User: The target is a HupH hydrogenase expression protein C-terminal domain-containing protein from Gammaproteobacteria.

Target sequence: MTVLDNIKIVVEPAVISELTENTLPLLHEIRHALIRLAESGESTILDLQAIPFGPGDEDRLLSFLGTGEVSATVNALGETKIFETQYPAVWLVEHKNPELSRVALQIEVTQVPTILMTQNADILDSIALIGETLEQSNAEF

Starting nanobody sequence: QVQLVESGGGLVQAGGSLRLSCAASGFTVNSYNMYWYRQAPGKEREWVAAILPNSTYTEYADSVKGRFTISRDNAKNTVYLQMNSLKPEDTAVYYCYVFVGTTYWGQGTQVTVSA

Predicted complex (target, then binder):
């Protein structure tokens, strides 16, 4: 481990490690995304697949972020797991294909991750489906 | 084709001042967080300053707070780092950074502060 772990503003206690030039900037981006969320309600998504990580950098970032109180799983065309990190409003979103291979990893800074928000089209579908069910119940009475 | 080009580095005596420039292309500097980082010989790269989009919100590392000022000129699509009261500990290569879909670094500019 290097002395960088003790100098960094991102507080890498175990961070002594082999940080690359891209892990520290991401932590700053997350912190500033939280500031924008707090001030204007603006949400941010960071696509970690687009980032040229060095060996071990992803694991270090994820270890720094840790886990929080909330997790969710969305099962559709493959599995999406959503974890709140130990920093409220900072979420980890992992998409896997049906073969359980990761196809995306994102950090989403928001009150509620986008994938958990019901889309308008699905709301309209629910209106219709419940209405059909209620018609069946009325016919039984 | 996001590109960042730093300039304005050089040799200066302790107590002196320099202004660094980061000329950006391929994106608008007012729309993204813009950062300065630095890397001294034998040390890892460290954060120096940030300026947030559409605002005057700026932030600094404790080691430079009160001496350095980050700013931007939207007409020139350029970010600046004004460095005052320079110390030998400020000797480093200074890098401009932005995240626009992915990470982009400039080539860096050398600042050397002699005792």
């Amino acid at each position: 481990m290097t002395v960088l772990d003790n100098i960094k503003i991102v507080v890498e206690p175990a961070v002594i490690s082999e940080l690359t030039e891209n892990t520290l900037p991401l932590l700053h981006e997350i912190r500033h995304a939280l500031i924008r969320l707090a001030e204007s309600g603006e949400s941010t998504i960071l696509d970690l697949q687009a980032i040229p990580f060095g060996p071990g950098d992803e694991d270090r970032l994820l270890s720094f972020l840790g886990t929080g109180e909330v997790s969710a799983t969305v099962n559709a065309l493959g599995e999406t797991k959503i974890f709140e990190t130990q920093y409220p409003a900072v979420w980890l979103v992992e998409h896997k294909n049906p073969e359980l291979s990761r196809v995306a990893l994102q950090i989403e800074v928001t009150q509620v991750p986008t994938i958990l928000m019901t889309q308008n089209a699905d709301i309209l579908d629910s209106i219709a489906l419940i209405g059909e069910t209620l018609e069946q119940s009325n016919a039984e009475f | 084709q996001v590109q960042l080009v730093e300039s304005g580095g050089g040799l200066v005596q302790a107590g002196g001042s320099l202004r660094l420039s980061c000329a950006a292309s391929g994106f608008t500097v007012n729309s993204y967080n813009m950062y300065w980082y630095r890397q001294a010989p034998g040390k890892e790269r460290e954060w120096v300053a940030a300026i947030l989009p559409n605002s005057t919100y700026t932030e600094y590392a404790d080691s430079v707070k009160g001496r350095f000022t980050i700013s931007r000129d939207n007409a020139k699509n350029t970010v600046y780092l004004q460095m005052n009261s320079l110390k030998p500990e400020d000797t480093a290569v200074y890098y401009c950074y932005v995240f626009v879909g992915t990470t982009y670094w400039g080539q860096g500019t050398q600042v050397t502060v002699s005792a």

Reply: All the structures and binding effects discussed here come from computation, not measurement.

User: With residues numbered sequentially along each chain, what do E59Q and G101L do to the nanobody?

Reply: Together they are predicted to diminish binding sharply. In the starting design, our reference, Glu59 in CDR2 forms a salt bridge with the target's Arg31 and a hydrogen bond with its His32, while Gly101 in CDR3 only grazes the target's Ala50. The variant cannot be placed reliably on the target. Glutamine removes the charge behind the salt bridge, and leucine adds bulk where there was no side chain, so either could be responsible.

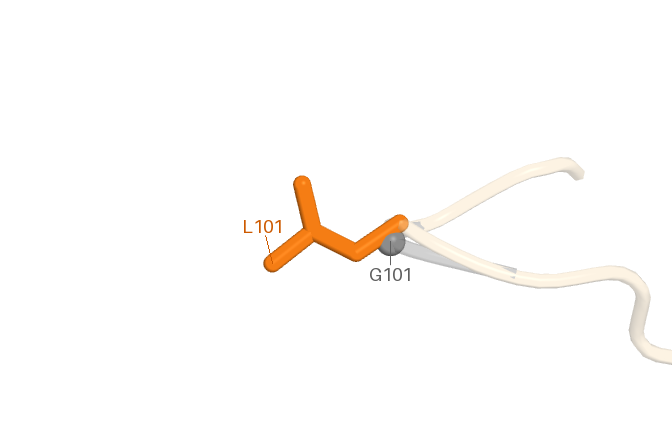
G101L is shown with the variant laid onto the reference pose, with the old residue gray, the new one orange and no target residue (blue in these close-ups) near enough to draw. Throughout, dashed lines are the polar contacts of just the one model drawn; the discussion ignores those that don't recur across predictions.

User: What about Y35S in CDR1?

Reply: This variant is expected to be a much weaker binder. The nanobody's Tyr35 rests against the target's helical residues His28, Glu29 and His32, and hydrogen-bonds to both His32 and the backbone of His28. With serine, no dependable binding mode emerges. Serine keeps a hydroxyl, but it probably cannot reach the same partners or fill the space left by the ring.

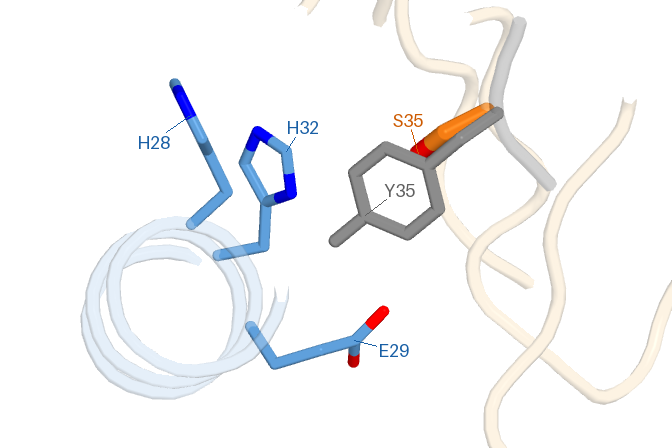
Y35S is shown with the target's His28, Glu29 and His32.

User: How does Y97K fare?

Reply: It is predicted to diminish binding severely. Tyr97 in CDR3 lies against the target's Pro25, and the lysine variant has no trustworthy docked structure. One possible reason is that a charged amine is costly to bury beside the nonpolar proline ring. This mutation cannot separate the effect of adding a charge from that of losing tyrosine.

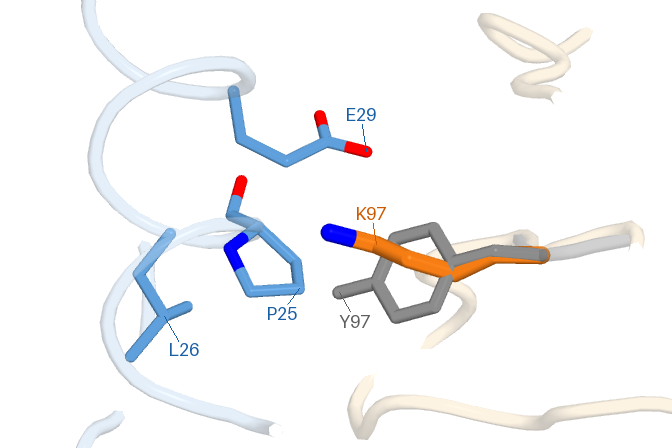
Y97K is laid onto the reference pose beside the target's Pro25, Leu26 and Glu29.

User: And Y35H combined with Y97M?

Reply: A far weaker binder is expected, with no settled position on the target. Histidine keeps a ring at nanobody position 35, but its shorter reach may miss tyrosine's hydrogen bonds to the target's His28 and His32. Methionine replaces the ring against the target's Pro25 with a flexible chain. The serine result makes position 35 a plausible culprit, though neither mutation is isolated.

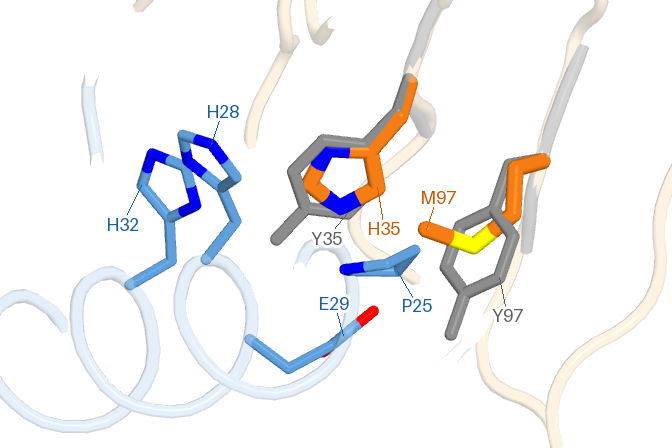
Y35H and Y97M are laid onto the reference pose with the target's Pro25, His28, Glu29 and His32.

User: What happens with E59D?

Reply: This mutation is predicted to boost binding, and the variant becomes the reference. Like the glutamate, Asp59 makes a salt bridge with the target's Arg31 and a hydrogen bond with its His32. Since the partners are unchanged, the contacts alone do not explain the gain. The shorter side chain may hold the same negative charge in place with less flexibility to lose.

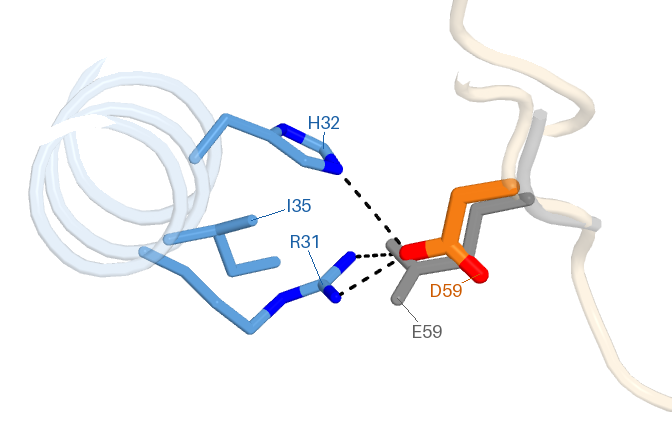
E59D is shown with the target's Arg31, His32 and Ile35.

User: On that reference, what do Y57G and F99A do?

Reply: They are predicted to diminish binding greatly. Tyr57 in CDR2 covers the target's Ile35, while Phe99 in CDR3 nestles among its Leu26, Glu29, Leu46 and Ile51. With both rings removed, the complex is too uncertain to read. Stripping so much nonpolar surface from two separate patches is a likely cause, but the share due to each is unknown.

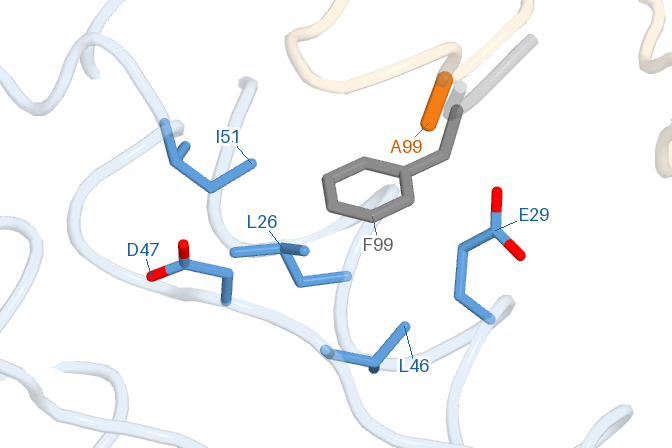
F99A is shown with the target's Leu26, Glu29, Leu46, Asp47 and Ile51.

User: How about D59N with T102K?

Reply: That variant is expected to be a much weaker binder, and it lacks a credible bound arrangement. Asparagine removes the charge that the nanobody's Asp59 offers to the target's Arg31. In CDR3, Thr102 sits against the target's Ala50 and hydrogen-bonds to its backbone, a fit that a long, charged lysine might disturb. The pair alone does not tell us which matters more.

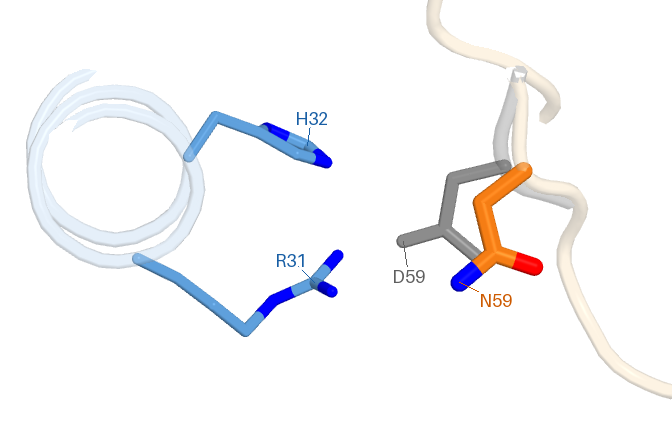
D59N is laid onto the reference pose next to the target's Arg31 and His32.

User: What does D59N do by itself?

Reply: Alone, it is also predicted to diminish binding sharply, again leaving the docking unresolved. Asparagine is about the size of aspartate and can still hydrogen-bond, but it cannot form a salt bridge with the target's Arg31. That points to the negative charge as the essential feature, and fits the earlier variant carrying Gln59. It also means T102K need not have contributed to the previous loss.

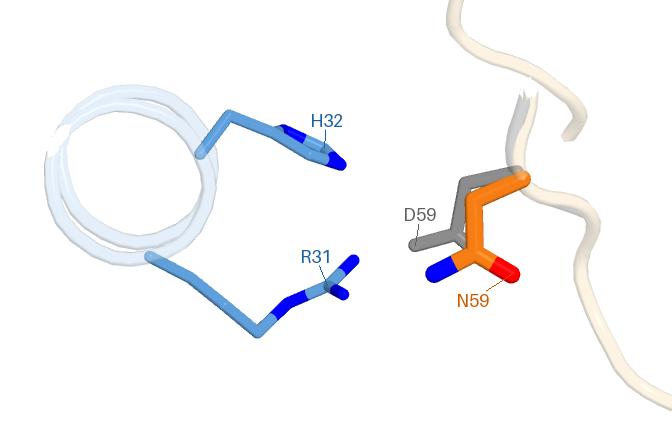
D59N, as a single mutation, is laid onto the reference pose with the target's Arg31 and His32.

User: What is the outcome for N33D plus D59E?

Reply: A much weaker binder is expected. In the reference, Asn33 in CDR1 hydrogen-bonds to the target's Glu29 and Arg36, whereas the variant yields no reliable complex. D59E simply restores the starting glutamate, which did support a defined interface, so N33D is the likely cause. Aspartate probably repels Glu29 and lacks the amide group that could donate a hydrogen bond to it.

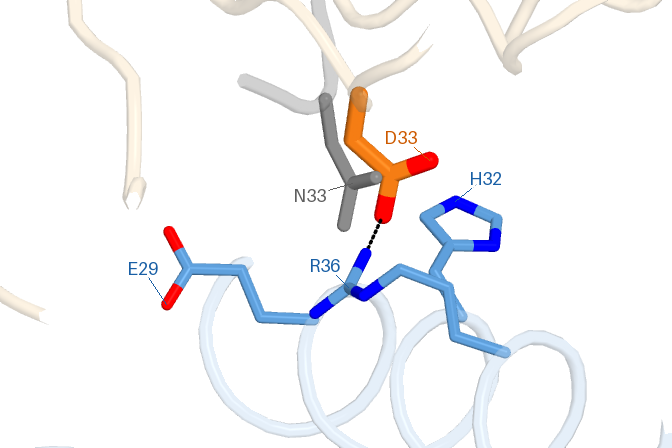
N33D is shown with the target's Glu29, His32 and Arg36.

User: And L52K in CDR2?

Reply: It is predicted to diminish binding heavily. The nanobody's Leu52 leans on the target's His32, and with lysine there is no convincing placement. A nonpolar contact gives way to a positive charge near the target's Arg36, so repulsion or the cost of burying that charge may be involved.

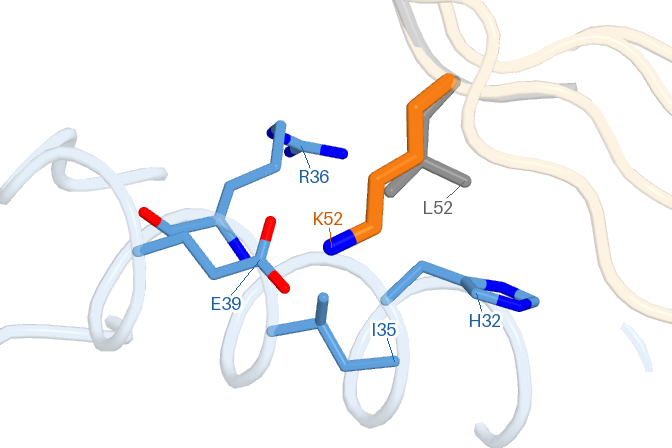
L52K is laid onto the reference pose among the target's His32, Ile35, Arg36 and Glu39.

User: What about L52I together with G101N?

Reply: This variant is expected to be a weaker binder, though it still docks. The nanobody's Ile52 keeps leucine's contact with the target's His32. Its Asn101 only brushes the target's Asp47 and Ala50, where glycine brushed Ala50. These similar contacts do not account for the decline. Isoleucine's different branching or the loss of glycine's backbone freedom could each play a part.

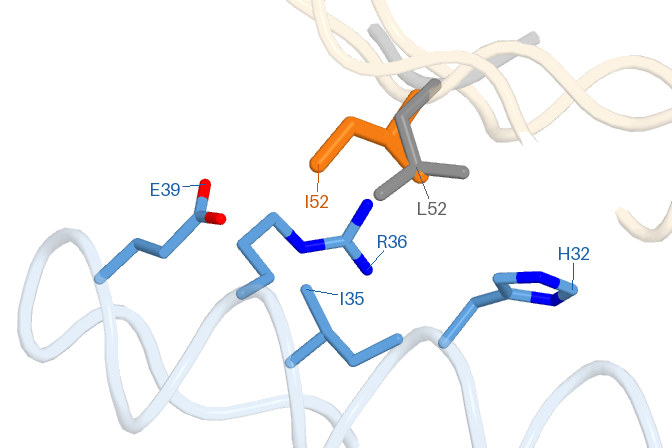
L52I is shown with the target's His32, Ile35, Arg36 and Glu39.

User: How do F99L and T103M in CDR3 turn out?

Reply: The pair is predicted to boost binding, and both mutations enter the reference. Of phenylalanine's partners on the target, Leu99 keeps only Glu29. Met103 gives up threonine's hydrogen bond to the target's Asn22, but still touches that residue and now reaches Leu26, Ile51 and Pro52. The nanobody's Leu52 also gains contact with the target's Ile35 and Arg36.

The long, nonpolar methionine seems to take over part of the hydrophobic patch that phenylalanine covered. The two mutations may therefore complement each other, and neither can be credited alone.

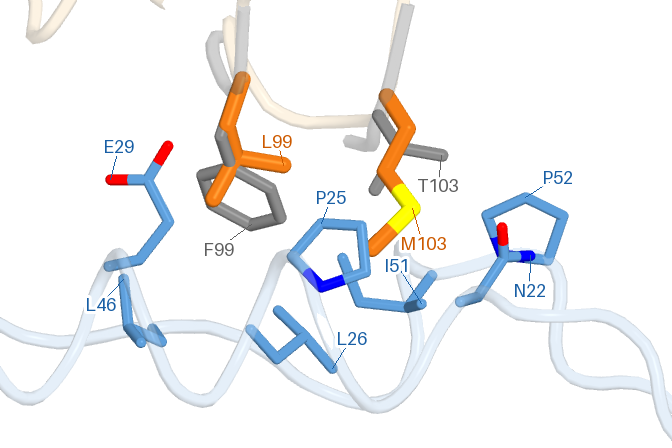
F99L and T103M are shown with the target's Asn22, Pro25, Leu26, Glu29, Leu46, Ile51 and Pro52.

User: What follows from adding P53K and Y97N?

Reply: The result is expected to be a stronger binder, and it becomes the reference. Pro53 in CDR2 rested against the target's Arg36. Lys53 keeps that contact, adds a backbone hydrogen bond to Arg36 and forms a salt bridge with Glu42 in a target loop, although it also brings two positive charges close together. Asn97 has only a faint contact with the target's Pro25.

Elsewhere, the nanobody's Tyr37 gains contact with the target's Leu24 and His28, and its Leu99 with Ile51. Its Glu44 no longer sits near the target's similarly charged Glu21, while its Leu52 loses Ile35 and Arg36. The new salt bridge is an appealing explanation, but it is not isolated. Tyrosine is evidently dispensable at position 97 in this setting, so the earlier Y97K loss may owe more to lysine's charge or length.

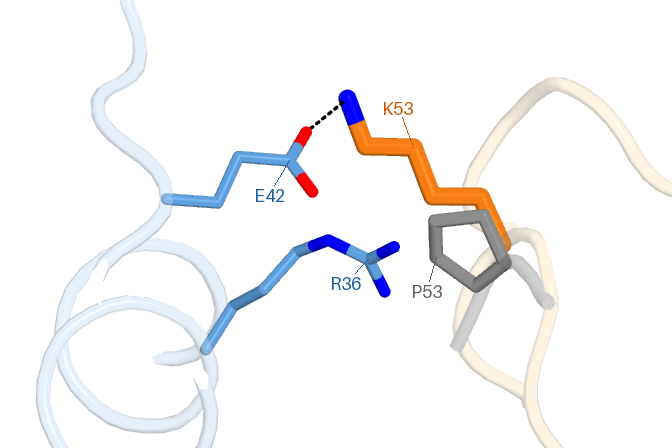
P53K is shown with the target's Arg36 and Glu42.

User: What does Y57R do?

Reply: It is predicted to leave binding about the same, so the reference keeps Tyr57. The tyrosine lies against the target's Ile35, whereas arginine forms a salt bridge with its Glu39. The new charge pair apparently just offsets the lost nonpolar contact.

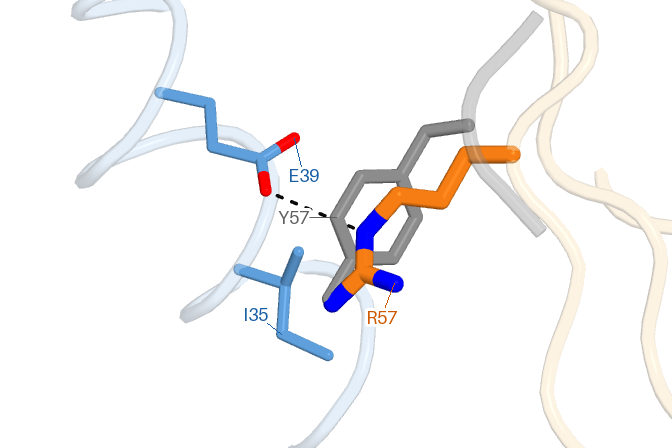
Y57R is shown with the target's Ile35 and Glu39.

User: And the nanobody mutations A50E and L99I?

Reply: These are predicted to diminish binding substantially. The nanobody's Ala50 in CDR2 scarcely meets the target's His32, while Glu50 presses against it, hydrogen-bonds to it and forms a salt bridge with Arg31. Ile99 keeps the target's Glu29 and trades Ile51 for Leu26.

The nanobody's Tyr35 gains a hydrogen bond to the target's Glu29, and its Thr102 gains contact with the target's Ala50. However, Tyr35 loses its hydrogen bond to the target's His32, and both Tyr35 and Tyr37 lose their side-on contact with its His28. Glu50 may crowd a site already served by Asp59 and unsettle those tyrosines, but L99I could also contribute.

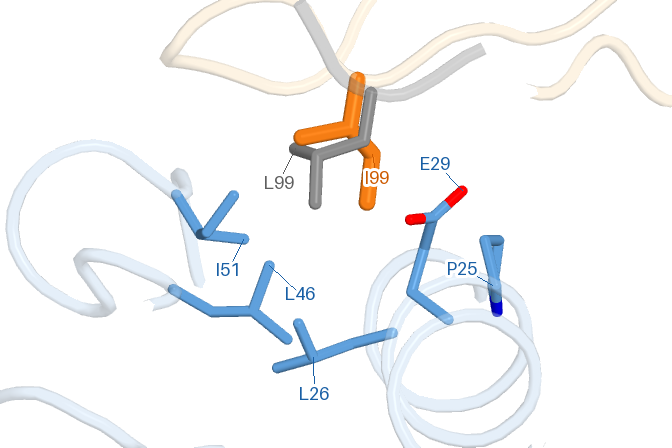
L99I is shown with the target's Pro25, Leu26, Glu29, Leu46 and Ile51.

User: Which design is best overall?

Reply: The one carrying P53K, E59D, Y97N, F99L and T103M. It is expected to be a much stronger binder than the start, and its interface is modelled with confidence.

Final sequence: QVQLVESGGGLVQAGGSLRLSCAASGFTVNSYNMYWYRQAPGKEREWVAAILKNSTYTDYADSVKGRFTISRDNAKNTVYLQMNSLKPEDTAVYYCNVLVGTMYWGQGTQVTVSA

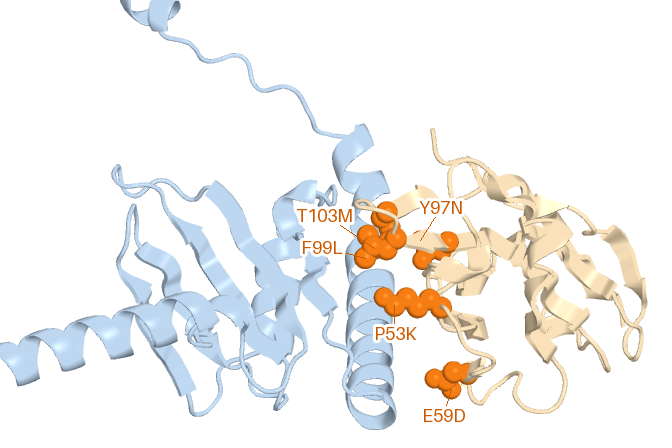
The whole final complex is shown with the target pale blue, the nanobody pale orange and the side chains that differ from the start as orange spheres.

User: What does this target want from a binder?

Reply: The predictions favor a negative charge at nanobody position 59, preferably aspartate, facing the target's Arg31 and His32. They also favor tyrosine at 35 against the target's His28, Glu29 and His32, a neutral amide at 33 beside its Glu29, and leucine at 52 against its His32.

In CDR3, they favor Leu99 paired with Met103, covering the target's Pro25, Leu26 and Ile51. The nanobody's Lys53, reaching the target's Glu42, is favored together with Asn97, and position 57 accepts tyrosine or arginine. The nanobody's Tyr37, Arg45, Trp47, Thr102 and Trp105 also contact the target, though their individual importance is unresolved.

The changes to avoid are neutralizing position 59, shrinking Tyr35, placing an acid at 33, or putting lysine at 52 or 97. An added salt bridge is not enough to improve predicted binding when it comes with the loss of existing contacts.